# A nanobody against a recombinase domain-containing protein

A protein surface that mixes positive charge with nonpolar side chains poses two chemical problems at once. Nonpolar groups gain from being shielded from water, while arginines and lysines give up their water reluctantly unless a partner compensates them. The target here, a recombinase domain-containing protein from Desulfobacteraceae bacterium IS3, has such a surface, built from helices and loops. The sequence used may be just one domain of the protein.

Target sequence: MTEKRTDILLDDIKNNLLKIKEYRDMGIPVRKLREYTLPIKNDLKEWILDQRSQNISYQKIEAKLHQEGVLTLSGKRKWDSRTICKIEKGKVLK

Starting nanobody (VHH): QVQLQESGGGLVQAGGSLRLSCAASGGTSSINIMAWFRQAPGKAREFAAGIYWSDGSTDYEDSVKGRFTISRDNAKNTMYLQMNSLKPEDTAVYYCAAGDYDFLDFTDDADDYDYWGKGTQVTVSS

A model of the two together, with the target as the first chain:
């Protein structure tokens, strides 16, 4: 994956997670948003796998997510390396 | 590591009530969400009710809404499911589930939950 394509993917992930937060703030249950959250989960896994294939540490991935202001699905601004590892090693969602 | 233990299952007549408990132990400070899933014979495990650990907000599958109430006791690290107006179709093994995974919110996908109890049988006779 090229550096420019990787940056575009992360920006798309960030914007889609902001959209999920807007729906949560409106009171919409996230389980009703599966058509939106499944693609985001898969894109985030793809992005993390690309970083890891380049030997980028979980700590550096965490720092990049913080630097770019990427929210979690629960709407928090703080990631941890355990969560990143779980996303990397989890199932490919279909 | 979080361990979950359900109790309170049993046999009850249609229209009756049961209260399920799920006691959490181990590294419970990392729990973000808890949920009840149920599995009827020959069917997939399905979401029934969930509770957010941080603010106590809840969600319910439509078929149980108004009849089931999920609650928690943070001091005891225990989640409850009050089941009223039970129907034969509520017959299932009920599983307690928890996620410490900040990536997730409430989800009906069982694969998104990290910790599971062994399950407790609920049987509703007609």
């Amino acid at each position: 994956m090229t550096e420019k394509r990787t940056d575009i993917l992360l920006d798309d992930i960030k914007n889609n997670l902001l959209k999920i937060k807007e729906y949560r703030d409106m009171g919409i249950p996230v389980r009703k948003l599966r058509e939106y959250t499944l693609p985001i989960k898969n894109d985030l896994k793809e992005w993390i796998l690309d970083q890891r294939s380049q030997n980028i540490s979980y700590q550096k991935i965490e720092a990049k997510l913080h630097q770019e202001g990427v929210l979690t699905l629960s709407g928090k601004r703080k990631w941890d390396s355990r969560t990143i590892c779980k996303i990397e090693k989890g199932k490919v969602l279909k | 590591q979080v361990q979950l233990q359900e109790s309170g299952g049993g046999l009850v007549q249609a229209g009756g009530s049961l209260r399920l408990s799920c006691a959490a132990s181990g590294g419970t400070s990392s729990i973000n969400i808890m949920a009840w899933f149920r599995q009827a014979p020959g069917k997939a495990r399905e979401f029934a009710a969930g509770i957010y650990w941080s603010d106590g907000s809840t969600d319910y599958e439509d078929s149980v809404k108004g009849r089931f109430t999920i609650s928690r006791d943070n001091a005891k690290n225990t989640m409850y499911l009050q089941m009223n107006s039970l129907k034969p179709e509520d017959t299932a093994v009920y599983y307690c589930a928890a996620g410490d995974y900040d990536f997730l919110d409430f989800t009906d996908d069982a694969d998104d939950y990290d910790y599971w109890g062994k399950g407790t049988q609920v049987t509703v006779s007609s």

Every structure and every statement about binding here comes from computer prediction, not measurement. Residues are numbered sequentially along each chain, without an antibody numbering scheme. Each variant is built on and compared with the template, the best design up to that point. The first template is the starting nanobody, which the modelling cannot place reliably on the target.

## Across the three binding loops

What does L104F do in the nanobody's CDR3? It replaces a branched aliphatic side chain with an aromatic ring, at a position with no assignable partner. The variant ranks about level with the template and is set aside. Its placement is still uncertain, so the extra nonpolar surface seems insufficient to anchor this loop.

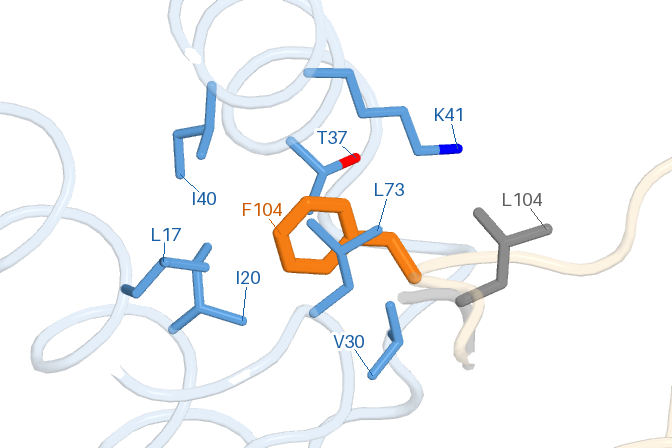
L104F is shown near target L17, I20, V30, T37, I40, K41 and L73, with the old side chain gray, the new one orange and target residues blue, as in all close-ups. Throughout, dashed lines are the polar contacts of just the one model drawn; the discussion ignores those that don't recur across predictions.

How does D105E fare next door? The substitution keeps the negative charge and lengthens its reach, and D105 has no known contacts to lose. Computed binding hardly moves. The glutamate finds no dependable partner, and the template keeps D105.

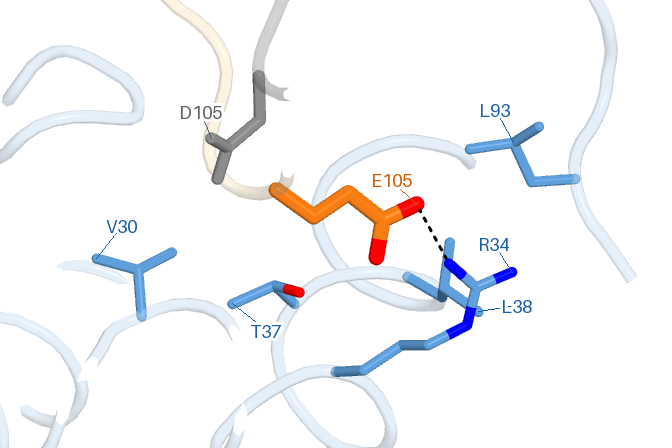
D105E is shown near target V30, R34, T37, L38 and L93, with the old binder laid onto the new pose.

What happens with N32V in CDR1? A polar amide with no established contacts gives way to a small nonpolar branch. Predicted affinity stays about the same, and the substitution is dropped. V32 makes no consistent contact with the target, which may be why its chemistry matters little.

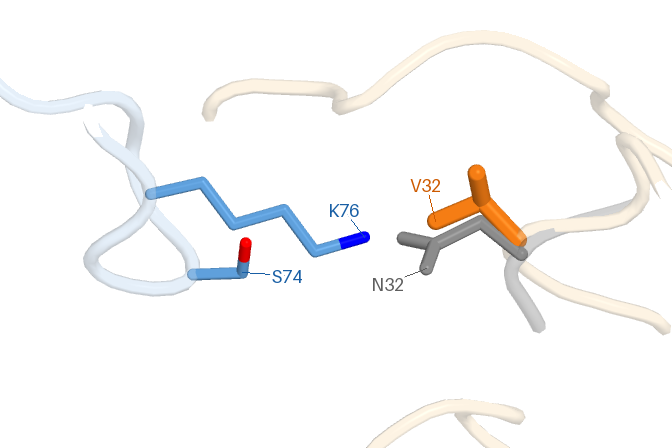
N32V is shown with target S74 and K76.

What is the effect of Y52I in CDR2? It removes both the ring and the hydroxyl of a tyrosine whose partners are unknown. The ranking is essentially unchanged. The complex remains poorly defined, and isoleucine is not adopted.

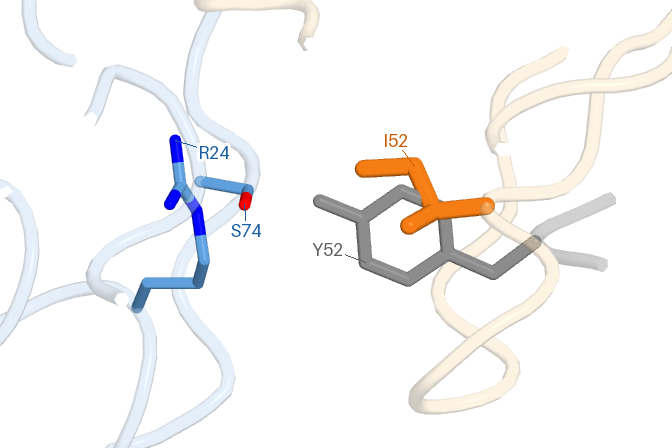
Y52I is shown with target R24 and S74.

And Y52F, which takes away only the hydroxyl? Again the tyrosine has no defined contacts, and predicted binding comes out much as before. Phenylalanine brings no reliable placement, so Y52 stays. Neither its ring nor its hydroxyl appears to contribute much in this template.

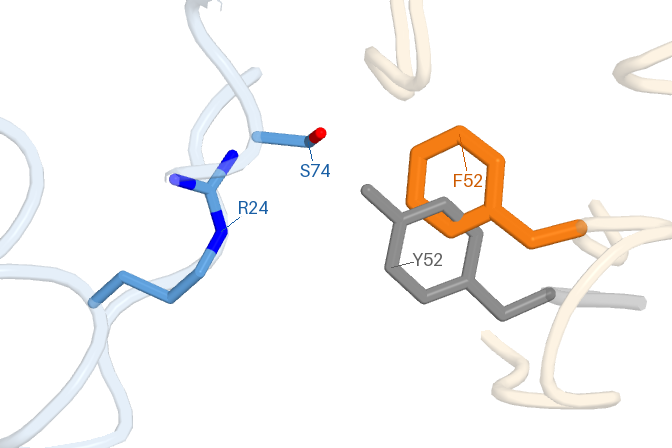
Y52F is shown with target R24 and S74.

How do D102E, F103Y and L104I behave together? They lengthen an acid, add a hydroxyl to a ring and move an aliphatic branch, all in a stretch of CDR3 with no trustworthy contacts. The variant ranks alongside the template, and none is kept. Its position stays unresolved, perhaps because the loop's overall chemistry has barely changed.

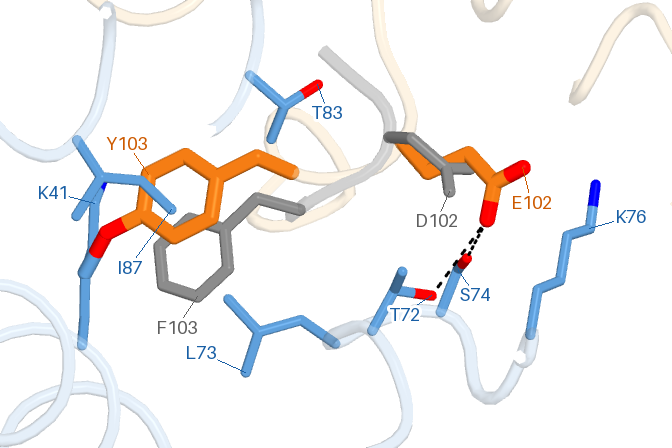
F103Y and D102E are shown with target K41, T72, L73, S74, K76, T83 and I87.

What comes of N32G? Glycine removes the side chain of the same unpaired CDR1 asparagine and frees the backbone. Computed binding holds roughly steady, the placement is still unclear, and N32 remains. Taken with the valine result, this suggests that the template is fairly indifferent to this side chain.

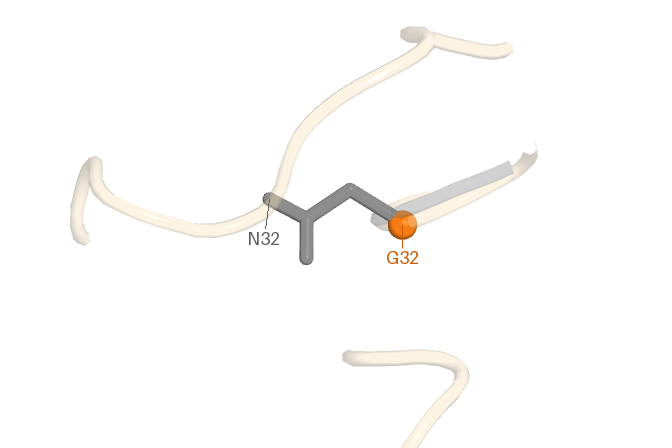
N32G is shown with the old binder laid onto the new pose and no target residue close enough to draw.

What does F103Y do alone? It adds a hydrogen-bonding group to a ring with no identified partner. Predicted affinity is little changed. No dependable contacts emerge for the tyrosine, and the template retains F103.

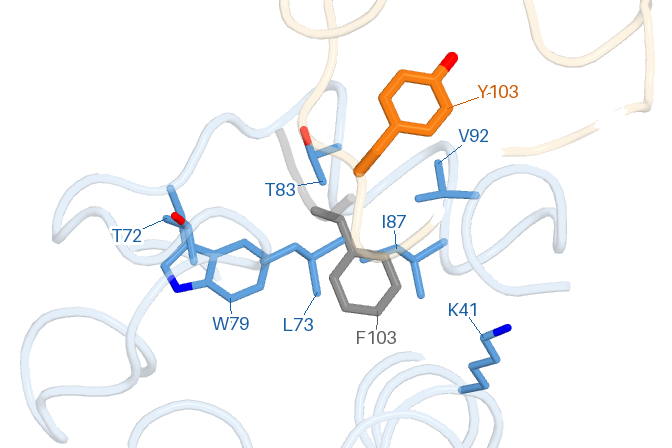
F103Y is shown with target K41, T72, L73, W79, T83, I87 and V92.

How does the nanobody respond to D105N? The substitution keeps the shape of the aspartate, whose contacts are still undefined, while removing its charge. The variant ranks neither clearly higher nor lower and is left behind. With the complex so uncertain, this says little about what the charge would do at a settled interface.

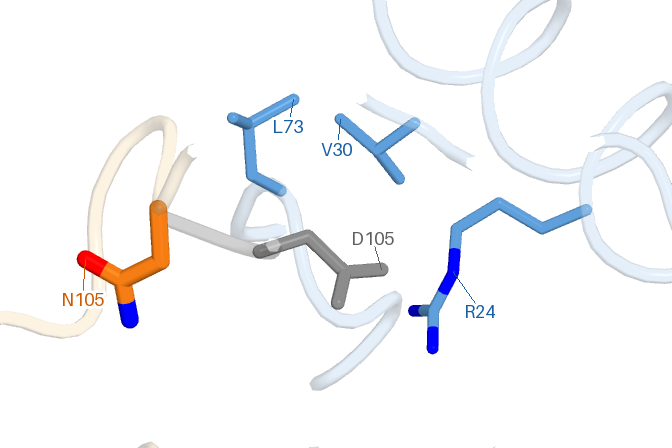
D105N is shown with target R24, V30 and L73.

## Position 114 in CDR3 and position 52 in CDR2

What follows from D114K, near the end of CDR3? It reverses the charge of an aspartate that has no assigned partner. Predicted binding is weaker, so D114 stays. There is no reliable structure to explain this, although repulsion is plausible when a lysine replaces an acid opposite a basic target.

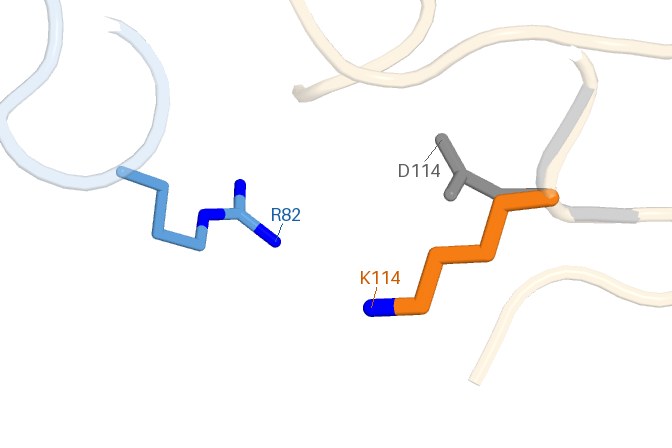
D114K is shown near target R82, with the old binder laid onto the new pose.

What about Y52R? It puts a long, positively charged side chain in place of the CDR2 tyrosine, still without known contacts. Predicted affinity increases, and this variant becomes the template. R52 has no persistent contact with the target, so the contacts do not explain the gain. Since isoleucine and phenylalanine made no difference, it probably reflects something particular to arginine more than the loss of tyrosine.

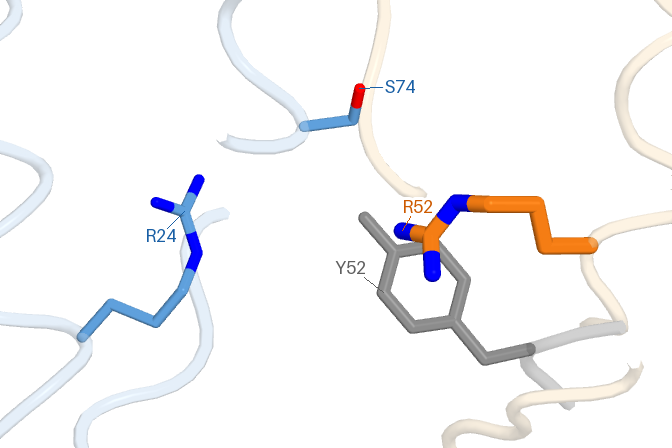
Y52R is shown with target R24 and S74.

## The middle of CDR3 and the target's nonpolar patch

What do F103S, L104F and F106L do in combination? The new template has a placement clear enough to read. Its F103 rests against target K41, L44, T72, L73, W79, T83 and I87, and forms backbone hydrogen bonds with the backbone of L73 and S74. Its L104 only grazes target K41, L73 and S74, while F106 brushes R31. The variant ranks higher, and all three substitutions are carried forward.

The nanobody shifts on the target. S103 lies lightly against target L73 and S74, and L106 still only brushes R31, but F104 nestles among L17, I20, V30, T37, I40, K41 and L73. Binder Y101 now meets target R82, binder D102 hydrogen-bonds to the backbone of target L73 and S74, and binder D105 loses its packing against target V30. A smaller residue at 103 may let the ring at 104 reach the nonpolar patch. No substitution can take sole credit, and L104F alone changed little in the starting design.

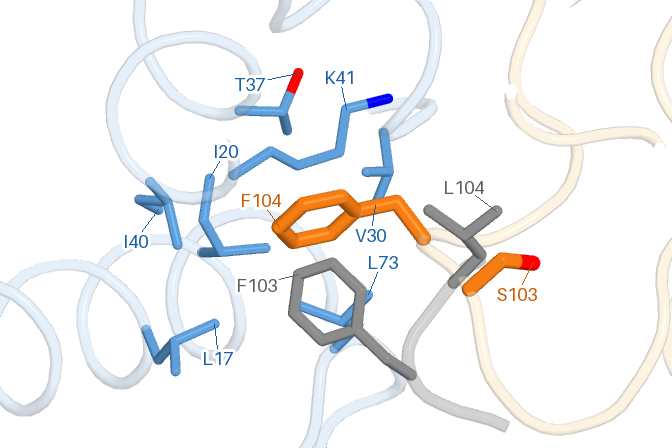
F103S and L104F are shown with target L17, I20, V30, T37, I40, K41 and L73.

What is the result of D105G in this template? The aspartate now forms a salt bridge with target R24, and glycine has no side chain to offer. Computed binding goes up sharply, making this variant the template. G105 makes only glancing contact with target V30, while binder D108 trades its salt bridge with target R34 for one with R31.

Glycine can adopt backbone angles that are difficult for other residues, so it may let the loop settle around F104 in a way that outweighs the lost ion pair. Glutamate and asparagine, which made no difference here, lack that freedom, though they were tried in the starting design.

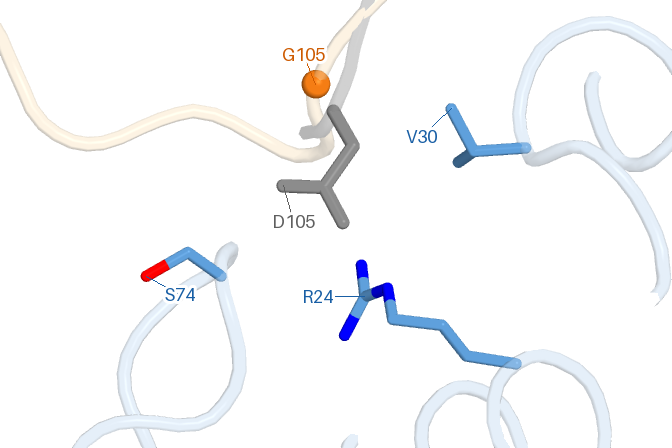
D105G is shown with target R24, V30 and S74.

How does F104W compare? It enlarges the ring that sits among target L17, I20, V30, T37, I40, K41 and L73, at a residue whose backbone also hydrogen-bonds to target R24. Predicted binding is much weaker, and F104 is retained. Tryptophan reaches most of the same patch but loses I20 and the bond to R24. Binder D102 also stops packing against target S74, and the salt bridge from binder D108 to target R31 disappears. The bulkier indole probably fits poorly enough to displace the surrounding loop.

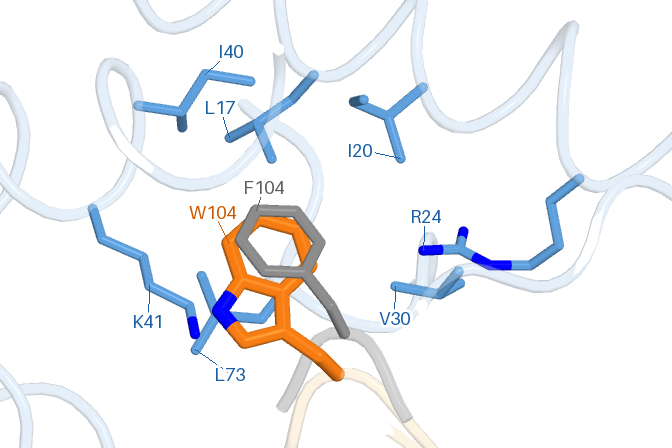
F104W is shown with target L17, I20, R24, V30, I40, K41 and L73.

What happens when F104P, L106F and T107L arrive together? Proline replaces the ring on the nonpolar patch, and bulkier side chains replace L106 and T107, which only skim target V30 and R31. The variant ranks far lower and is discarded. It no longer has a reliable placement. Proline is a plausible cause, because it removes the aromatic surface and restricts the backbone, but the other two substitutions may share the blame.

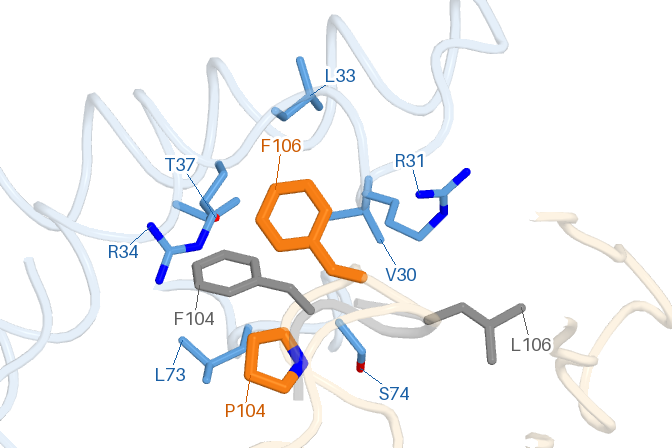
F104P and L106F are shown with target V30, R31, L33, R34, T37, L73 and S74, with the variant laid onto the template's pose.

## Polar contacts around the patch

What does S103A change? It removes only a hydroxyl, from a residue whose backbone hydrogen-bonds to the backbone of target S74. Predicted affinity decreases steeply, so serine stays. A103 keeps that bond and adds another to target L73, yet binder Y101 moves from target R82 to T83. Binder D102 loses its bond to the backbone of target S74, and binder D108 its salt bridge with target R31. The hydroxyl has no evident target partner, so its role may be to support the shape of this version of the loop.

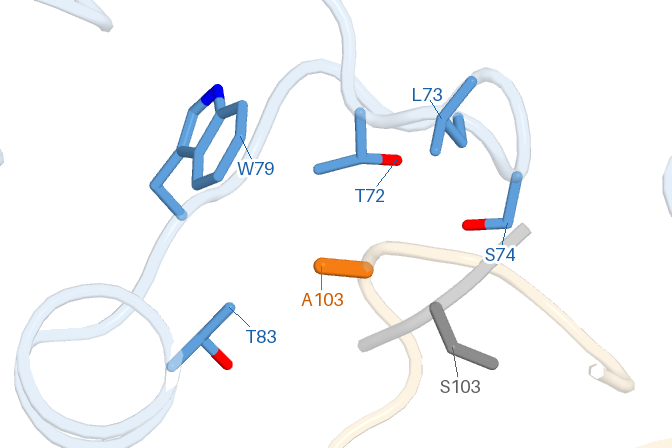
S103A is shown with target T72, L73, S74, W79 and T83.

What is the combined effect of D59T, D102K and D109N? Two of the nanobody's acids become neutral and one becomes positive. In the template, D59 lies against target R31 and D109 against target R34, each forming a salt bridge. D102 hydrogen-bonds to the backbone of target L73 and S74 and to the S74 side chain, packs against S74 and T83, and bonds to T83 through its own backbone.

Computed binding goes down a long way, and the template is kept. The variant cannot be placed with confidence. Losing these interactions while adding positive charge against a basic surface is a likely reason, though the individual contributions cannot be separated.

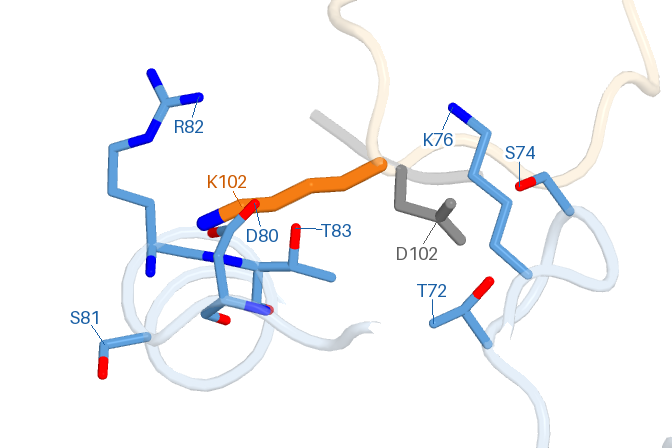
D102K is shown with target T72, S74, K76, D80, S81, R82 and T83, with the variant laid onto the template's pose.

## What this target wants from a binder

The best design carries Y52R, F103S, L104F, D105G and F106L. It ranks far higher than the starting nanobody, and its predicted interface is moderately confident.

Final sequence: QVQLQESGGGLVQAGGSLRLSCAASGGTSSINIMAWFRQAPGKAREFAAGIRWSDGSTDYEDSVKGRFTISRDNAKNTMYLQMNSLKPEDTAVYYCAAGDYDSFGLTDDADDYDYWGKGTQVTVSS

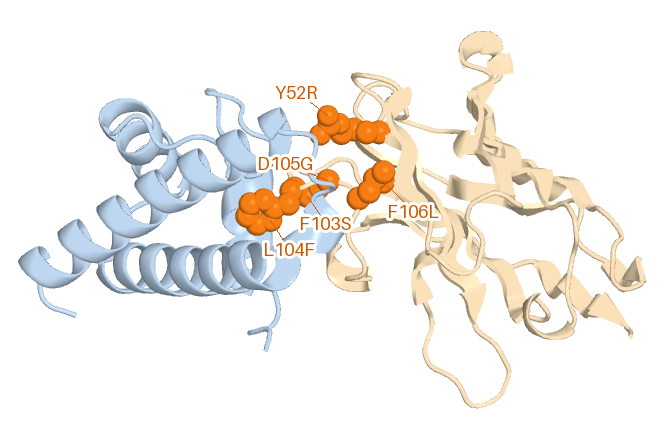
The whole final complex is shown with the target pale blue, the binder pale orange and the side chains that differ from the start as orange spheres.

The predictions favor a CDR3 that sets a phenylalanine at 104 into the target patch formed by L17, I20, V30, T37, I40, K41 and L73. That ring appears to depend on its neighbors, with a small hydroxyl-bearing serine at 103 and a flexible glycine at 105. Beside them, binder D102 and S103 hydrogen-bond to the target's L73–S74 loop, and binder Y101 rests against target R82.

Around this core, the modelled interface pairs acids with the target's basic side chains. Binder D59, E61 and D108 converge on target R31, which also packs against framework F47 and bonds to the backbone of Y60. Binder D109 pairs with target R34, D112 with K41, and D114 with K86. Charge alone is an incomplete guide, however: the predictions prefer glycine to a salt-bridging aspartate at 105, and they favor R52 even though it ends up near the like-charged target R24.

The predictions argue against enlarging the ring at 104 to tryptophan, removing the hydroxyl at 103 or reversing the charge at 114. On the evidence of combined substitutions only, they also disfavor proline at 104 alongside bulkier residues at 106 and 107, and stripping the acids from 59, 102 and 109.